Substitutions in a minibinder against a Burkholderiales host attachment protein

The target, a host attachment protein from Burkholderiales or possibly one domain of it: MKNNWLVVANASRARVLEKQGSEGPLVHVADLVHPESRQKGSDLSDDRPGRVDRIGGGLNSSAYPPHTDPRHREHERFAREVAKLLSDGVAADRCGGLLLVASNPFLGELKSHLSEQATKAIVRTVPSDYTLLRESELEERLHL

The starting 64-residue minibinder: SEDERIRRALRRYYIRLLASRGVPPSEWREIRIEAREDDGFPLYIVTLGKPYLLIPLDEAEDLQ

Modelled complex:
């Protein structure tokens, strides 16, 4: 029997937990962490100005297209990394379904990067940032 | 280095988390921190080496 994974995330941290059967506890699988810089002047400033044409679709020398900022790029990249871990887990038959808990726009970004198989494995979404809740509080809030 | 500082902070955080959930010190070396840096994007993946029941100490007393 394959268990569901509960994914509780925001744009810099994701907690992946496994629900051990319908009556069992939540068990830790992995956390993903993208630490923010401690230097305010440099926390996102070195994030690939020369790679803007890959991010914004632009073909000129502008480092930041008007509607794209470095923080959005980092959040999208983190969503891709979380989605890869989840998609790999579904493909490897490590979990049977996904419960996704994250606020928008990160929730939407995360979903957009999931494989087709992982997307079909989504059993529930909750558009809330519960990354600071303990496991017992998660079980209560999510009626697990 | 910045990576060493981050790893120490993460390890300290997860040790405190495990201790608060009643995990004995003999299990704390199971904390694994894998750093992945593609294109200078810092990403840390933290695993505990095996599944742990992460229950706060006050809830663990109710289960024992």
């Amino acid at each position: 029997m394959k268990n569901n994974w509960l994914v509780v995330a925001n744009a810099s941290r994701a907690r992946v937990l496994e629900k051990q059967g319908s009556e069992g506890p939540l068990v830790h699988v992995a956390d993903l962490v993208h630490p923010e810089s401690r230097q305010k002047g440099s926390d996102l400033s070195d994030d690939r100005p020369g790679r803007v044409d890959r991010i914004g679709g632009g073909l000129n020398s502008s480092a930041y297209p008007p509607h794209t900022d470095p923080r959005h790029r980092e959040h999208e990249r983190f969503a891709r990394e979380v989605a890869k871990l989840l998609s790999d887990g579904v493909a490897a038959d490590r979990c049977g379904g996904l419960l996704l808990v994250a606020s928008n726009p990160f929730l939407g970004e995360l979903k957009s990067h999931l494989s087709e198989q992982a997307t079909k494995a989504i059993v529930r979404t909750v558009p809330s940032d519960y990354t600071l809740l303990r496991e017992s509080e998660l079980e209560e809030r999510l009626h697990l | 280095s910045e990576d060493e500082r981050i790893r120490r902070a993460l390890r300290r955080y997860y040790i405190r988390l495990l201790a608060s959930r009643g995990v004995p010190p003999s299990e704390w070396r199971e904390i694994r921190i894998e750093a992945r840096e593609d294109d200078g994007f810092p990403l840390y993946i933290v695993t505990l080496g095996k599944p742990y029941l992460l229950i706060p100490l006050d809830e663990a007393e109710d289960l024992q």

The site follows a target strand through His28, Asp31 and Val33, which pairs backbone to backbone with the binder. Beside it, target His34 and a helix bearing Glu74, Arg77, Phe78 and Glu81 form an aromatic patch bordered by charges. All structures here are computed, and every verdict on binding comes from a prediction of the interface, not a measurement. Substitutions are made in the binder, always on the template, the best design so far.

Design 1 combines p.Ile6Val and p.Phe41Asp. Ile6, in the first helix, touches target Pro35, while the loop residue Phe41 lies against target His34, Glu74, Arg77 and Phe78. The pair is predicted to impair binding. No reliable pose emerges, and although lost aromatic packing is a plausible cause, neither substitution is isolated.

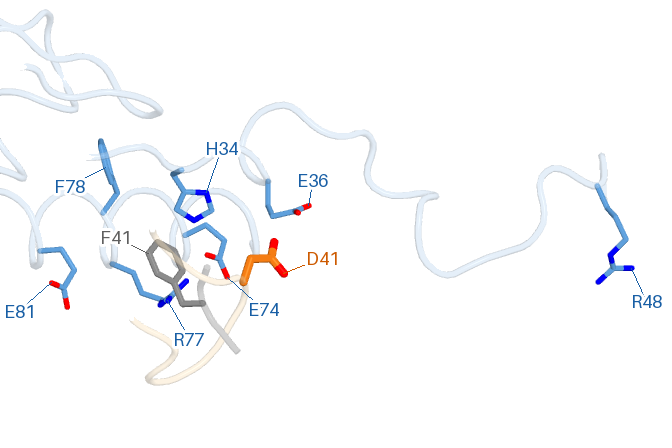
p.Phe41Asp near target His34, Glu74, Arg77 and Phe78, with the old side chain gray, the new one orange and target residues blue. The close-ups each come from a single predicted structure, whose polar contacts are dashed; the description keeps to bonds found in a majority of the models.

Design 2 carries p.Leu43Glu in the second strand, where leucine contacts target Leu32, Phe78 and Glu81. The modelled interface deteriorates sharply, leaving the binder's placement uncertain. A carboxylate probably fares poorly between hydrophobic side chains and another acid.

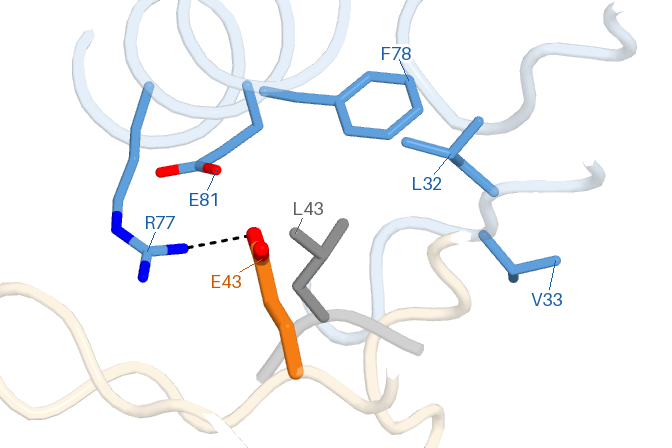
p.Leu43Glu beside target Leu32, Phe78 and Glu81.

Design 3 pairs p.Gly40Glu with p.Phe41Glu. Gly40 has no consistent target partner, whereas Phe41 covers the aromatic patch. This is a much poorer predicted binder, with no dependable pose. Losing the ring, adding acids near target Glu74 and restricting the loop could each contribute.

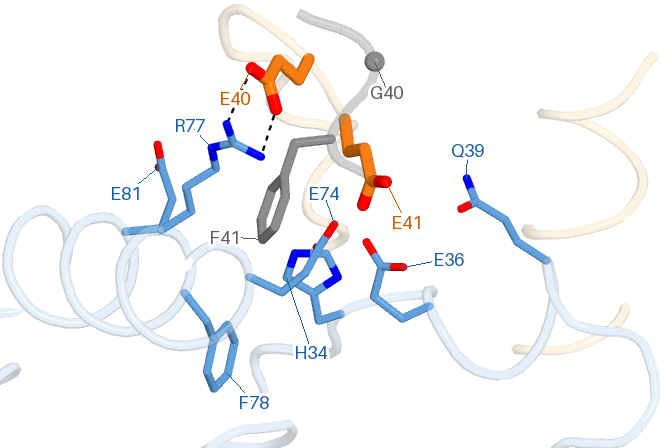
p.Gly40Glu and p.Phe41Glu with target His34, Glu74, Arg77 and Phe78.

Design 4 makes p.Phe41Ile alone, replacing the ring that meets target His34 and Phe78 with a branched aliphatic group. The calculation strongly disfavors it and cannot place it with confidence. Hydrophobicity alone seems insufficient here; the reach or flat face of phenylalanine may matter.

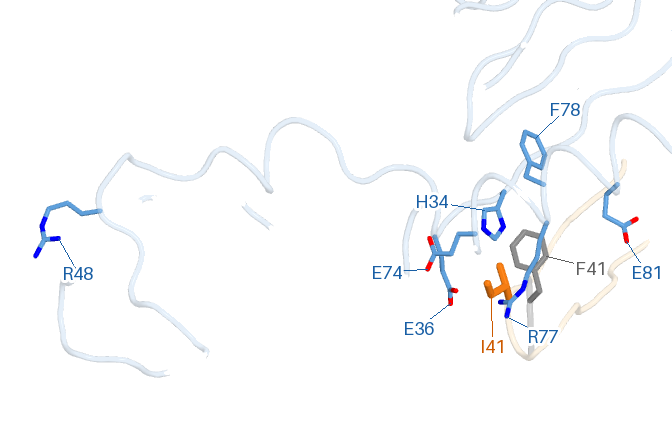
p.Phe41Ile near target His34, Arg77 and Phe78.

Design 5, p.Phe41His, offers a different ring to the same patch. It is predicted to bind worse, and its contacts are unresolved. The penalty is smaller than with isoleucine, suggesting that a flat ring helps, although the smaller, more polar imidazole does not match phenylalanine.

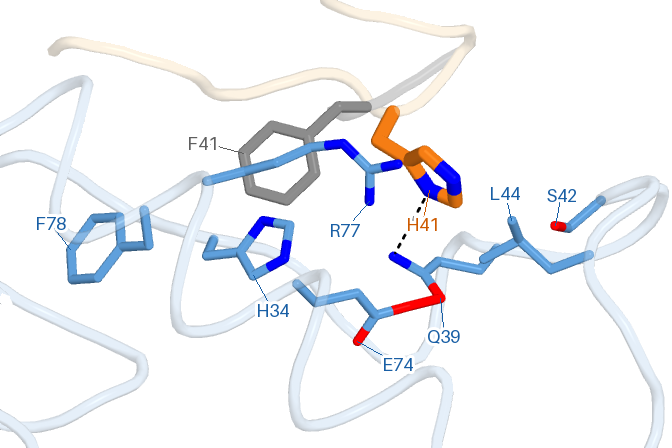
p.Phe41His near target His34, Glu74 and Phe78.

Design 6 joins p.Phe41Asp to p.Pro51Ala, changing both the ring on the patch and a loop proline that only grazes target Val27 and His28. Binding is predicted to be greatly impaired, with no trustworthy pose. The drop exceeds that of design 1, which shares Asp41, but the contacts do not explain the difference.

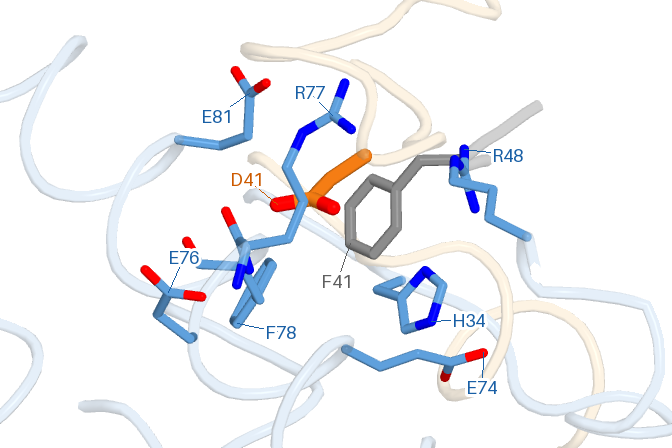
p.Phe41Asp, laid onto the template's pose, with target His34, Glu74, Arg77 and Phe78.

Design 7 introduces p.Tyr14Arg in the first helix. Tyrosine rests on target Asp31 and hydrogen bonds to both it and target Arg13. The variant is predicted to bind far worse and has no settled placement. Arginine could in principle pair with the aspartate, but it probably lacks the required shape and may repel Arg13.

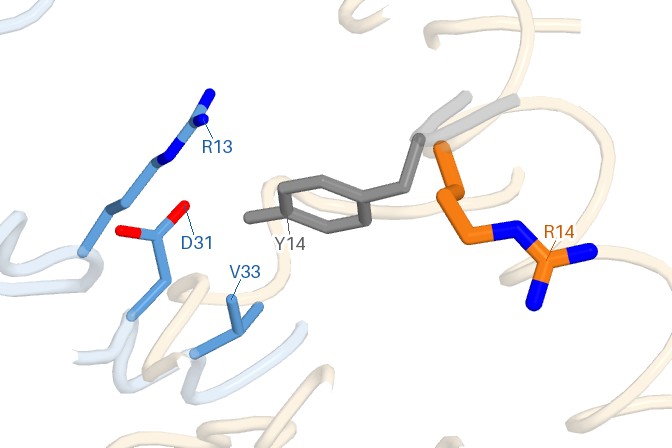
p.Tyr14Arg, overlaid on the template's pose, with target Arg13, Asp31 and Val33.

Design 8 combines p.Ile6Val, next to target Pro35, with p.Phe41Arg, on the aromatic patch. It is disfavored by the calculation, and its contacts cannot be read reliably. As in design 1, removal of the ring may be responsible, though the valine's share is unknown.

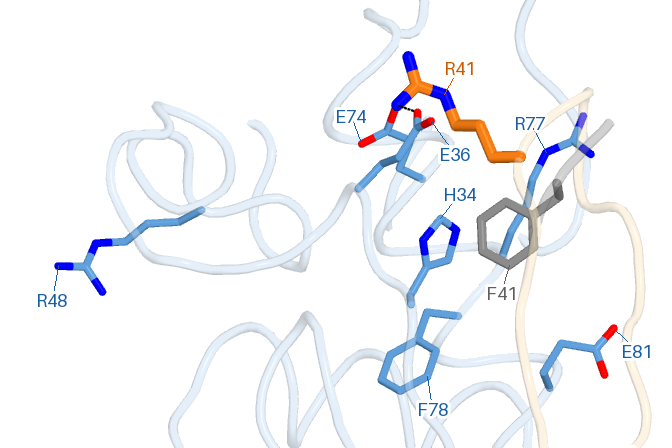
p.Phe41Arg among target His34, Glu74, Arg77 and Phe78.

Design 9 makes p.Val46Tyr in the second strand, where the valine backbone pairs with that of target Asp31. The modelled interface deteriorates severely and no clear pose remains. Tyrosine has the same backbone groups, so its bulk may be what disturbs the pairing.

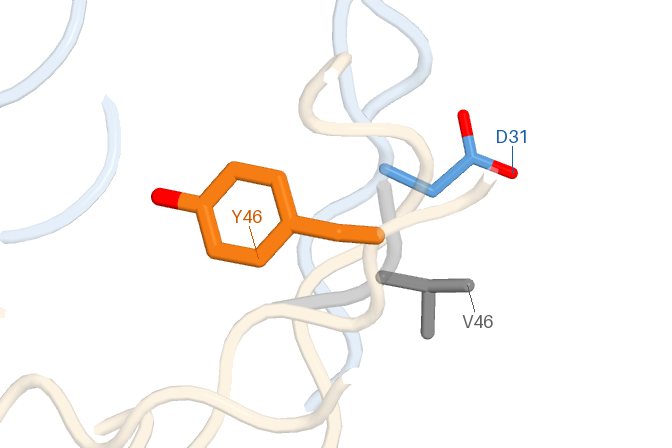
p.Val46Tyr, placed on the template's pose, beside target Asp31.

Design 10 carries p.Tyr44Thr and p.Leu48His. The strand residue Tyr44 pairs with the backbone of target Val33 and leans on Pro35; Leu48, in the following loop, touches target His28. The result is a far poorer predicted binder of uncertain pose. Either substitution could remove useful nonpolar packing. The starting design is still the template.

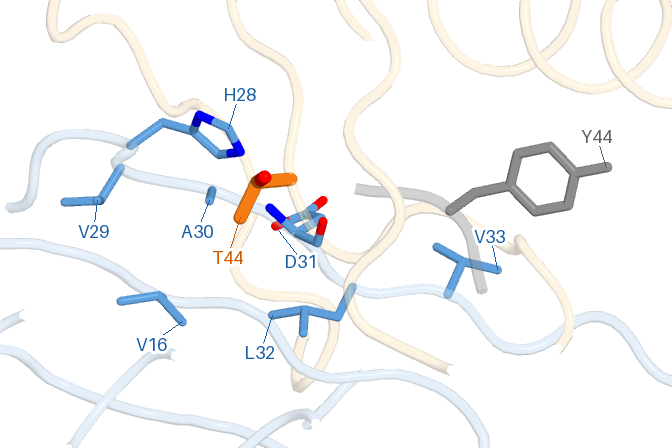
p.Tyr44Thr, laid onto the template's pose, with target residues His28 through Val33.

Design 11 makes p.Ile6Glu at the helix position touching target Pro35. It is predicted to bind better and becomes the template. Glu6 keeps the proline contact and adds a salt bridge to target Arg38, so the gain likely comes from a side chain that supplies both packing and a complementary charge.

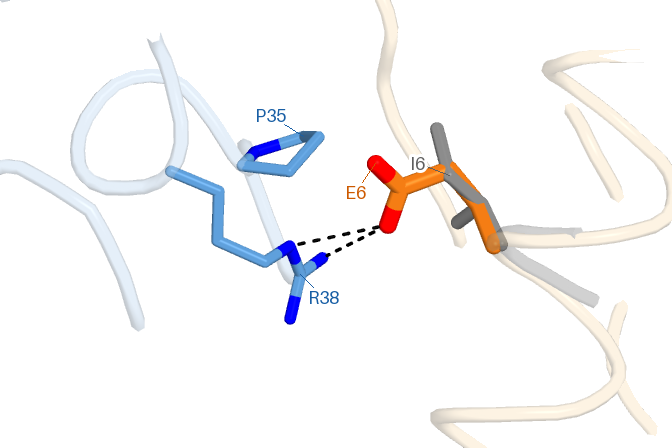
p.Ile6Glu with target Pro35 and Arg38.

Design 12 brings p.Ile55Pro and p.Asp62Met into the C-terminal loop, where neither old residue holds a steady target contact. The modelled interface improves, and both are carried forward. The pose shifts: the Pro55 backbone hydrogen bonds to target Arg15, and Met62 lies against target Val33. Binder Ile45 and Leu54 now reach target Leu85 and Arg15, respectively, and binder Tyr52 regains a backbone bond to target His28 seen in the starting design. A stiffer loop and added hydrophobic contact may both help, but their effects cannot be separated.

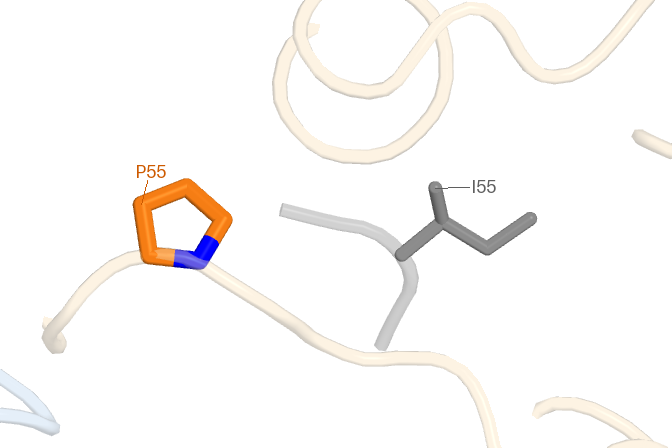
p.Ile55Pro, with the old binder laid onto the new pose and no target residue near enough to draw.

Design 13 makes p.Tyr14Leu, replacing the helix side chain that still rests on and hydrogen bonds to target Asp31. It is predicted to impair binding severely, and no credible pose results. Together with the arginine variant, this suggests that the position needs the ring and hydroxyl in combination.

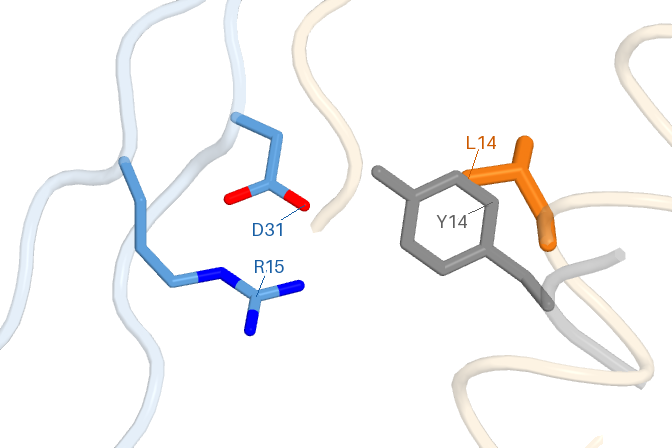
p.Tyr14Leu, overlaid on the template's pose, with target Arg15 and Asp31.

Design 14 introduces p.Leu53Gln at a loop position now lying against target Glu135. The calculation favors it, making it the template. Gln53 contacts target Pro25 instead, while binder Leu54 and Pro55 let go of target Arg15. A polar amide may suit the vicinity of the acid better than leucine, but the contacts alone do not explain the gain.

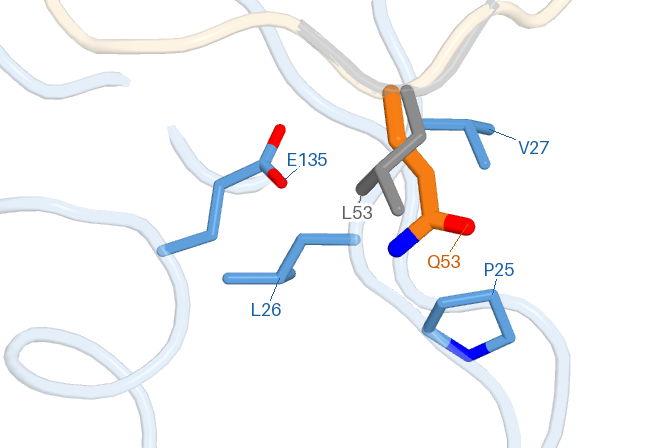
p.Leu53Gln with target Pro25, Leu26, Val27 and Glu135.

Design 15 combines p.Phe41Tyr, on the aromatic patch, with p.Tyr44Val, where the old residue pairs with target Val33 and covers Pro35. It is predicted to bind much worse, and its placement is unreliable. The added hydroxyl may crowd the patch, or the loss of the Tyr44 ring, shared with design 10, may dominate.

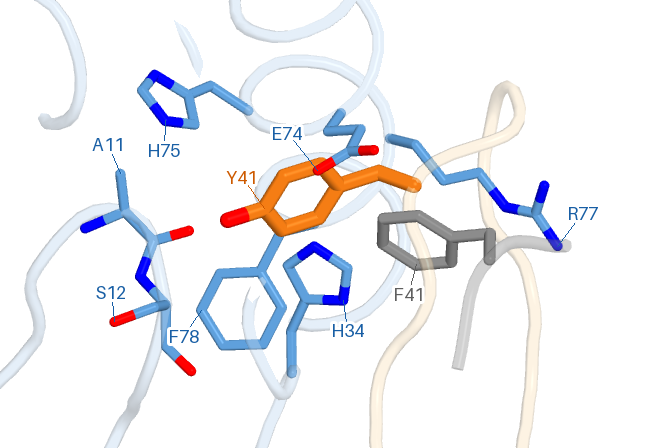
p.Phe41Tyr, placed on the template's pose, with target His34, Glu74, Arg77 and Phe78.

Design 16 carries p.Arg36Tyr and p.Gln53His. Arg36, in the first strand, forms a salt bridge with target Glu81 but also sits near target Lys84; Gln53 touches target Pro25. The modelled interface deteriorates. Tyr36 finds no lasting partner, while His53 hydrogen bonds to the target Leu26 backbone and to Glu135, against which it also packs. These new bonds apparently do not make up for what the pair removes.

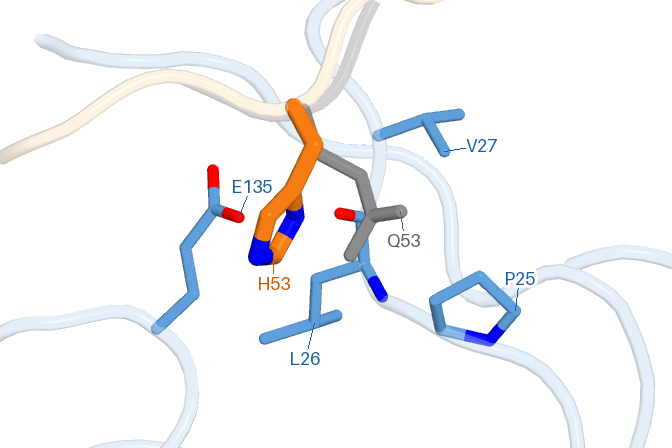
p.Gln53His with target Pro25, Leu26 and Glu135.

Design 17 makes p.Arg36Ile alone, again replacing the partner of target Glu81. Predicted binding is essentially unchanged, and the template keeps arginine. Ile36 only brushes Glu81, while binder Asp3 gains a salt bridge to target Arg38 and binder Glu59 meets target Glu36. These contacts, or relief of repulsion from target Lys84, may offset the lost bridge.

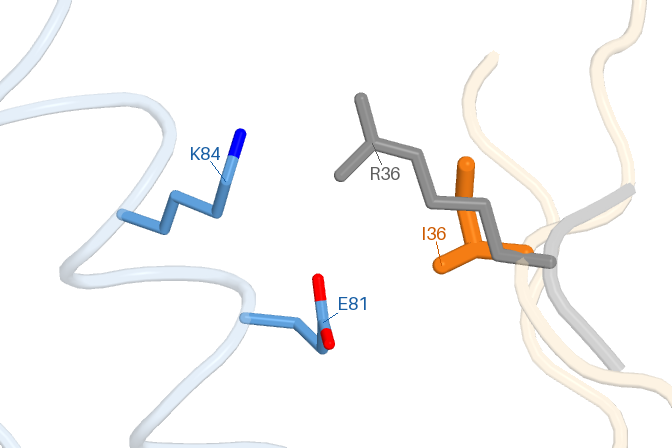
p.Arg36Ile beside target Glu81 and Lys84.

Design 18 makes p.Glu59Leu in the C-terminal loop, where glutamate lies along target Arg13 and forms a salt bridge with it. The calculation shows no clear preference, so the template stands. Leucine keeps the packing, binder Leu57 also reaches Arg13, and binder Leu54 and Pro55 recover their contacts with target Arg15. Together these seem to balance the missing charge pair.

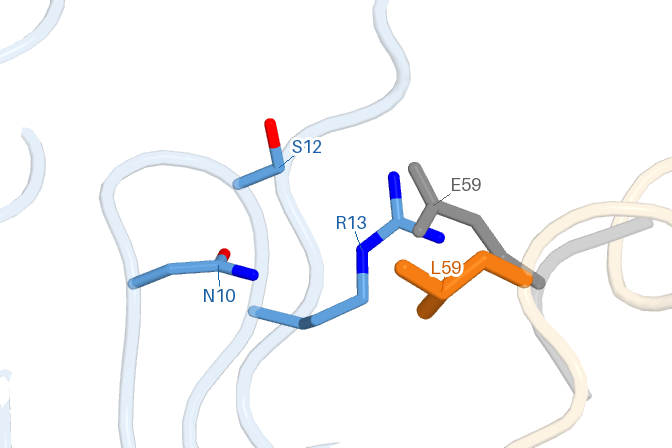
p.Glu59Leu with target Asn10, Ser12 and Arg13.

Design 19 introduces p.Leu43Ile in the second strand, where leucine now touches target Phe78 and Glu81. It is a better predicted binder and is retained. Ile43 keeps both contacts and adds target His34 and Arg77. Binder Phe41 gives up packing on target His34, Arg77 and Phe78, but it and binder Arg36 gain backbone hydrogen bonds to Arg77, and Arg36 settles against Glu81. The β-branched side chain probably suits the strand and fills the patch, letting the adjoining loop rearrange.

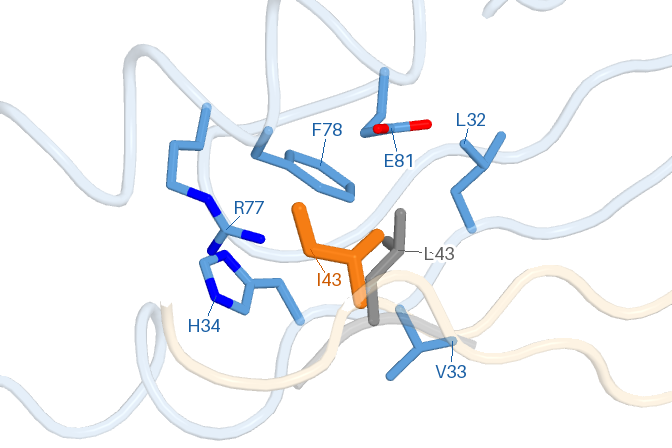
p.Leu43Ile with target His34, Arg77, Phe78 and Glu81.

Design 19 is the best overall and is predicted to bind far better than the start, with a confidently modelled interface. It carries p.Ile6Glu, p.Leu43Ile, p.Leu53Gln, p.Ile55Pro and p.Asp62Met.

Its sequence: SEDERERRALRRYYIRLLASRGVPPSEWREIRIEAREDDGFPIYIVTLGKPYQLPPLDEAEMLQ

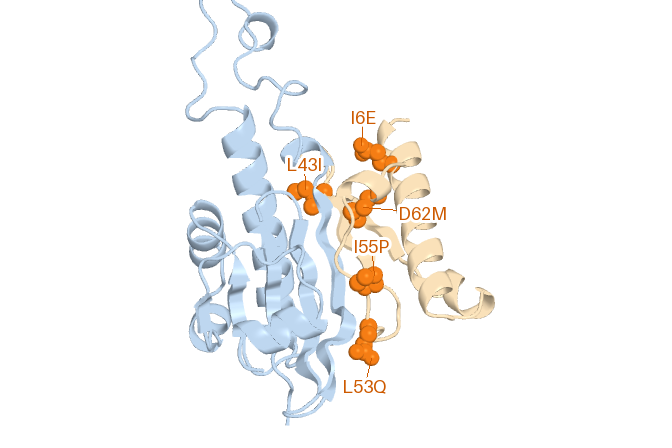
The final complex, with the target pale blue, the binder pale orange and side chains that differ from the start as orange spheres.

The predictions favor a binder that pairs with the target strand, through the backbones of binder Tyr44, Val46 and Tyr52 against target Val33, Asp31 and His28. Around that pairing they favor tyrosine at binder position 14 for target Asp31, isoleucine at 43 for the His34 and Phe78 patch, and phenylalanine at 41, although every replacement of that ring is tested before Ile43 alters its contacts. At the margins they prefer glutamate at 6, glutamine at 53, and proline at 55 together with methionine at 62. Gln53 and Met62 touch target Pro25 and Val33 in the final model, whereas Glu6 and Pro55 no longer make steady contacts.

The calculations disfavor an acid at binder position 43, charged, aliphatic or smaller polar groups at 41, arginine or leucine at 14, and a bulky ring at 46. They also argue against shrinking Tyr44, though only from paired substitutions. The salt bridges from binder positions 36 and 59 can each be given up with little predicted change, so shape along the strand and aromatic patch appears to matter more than either charge pair.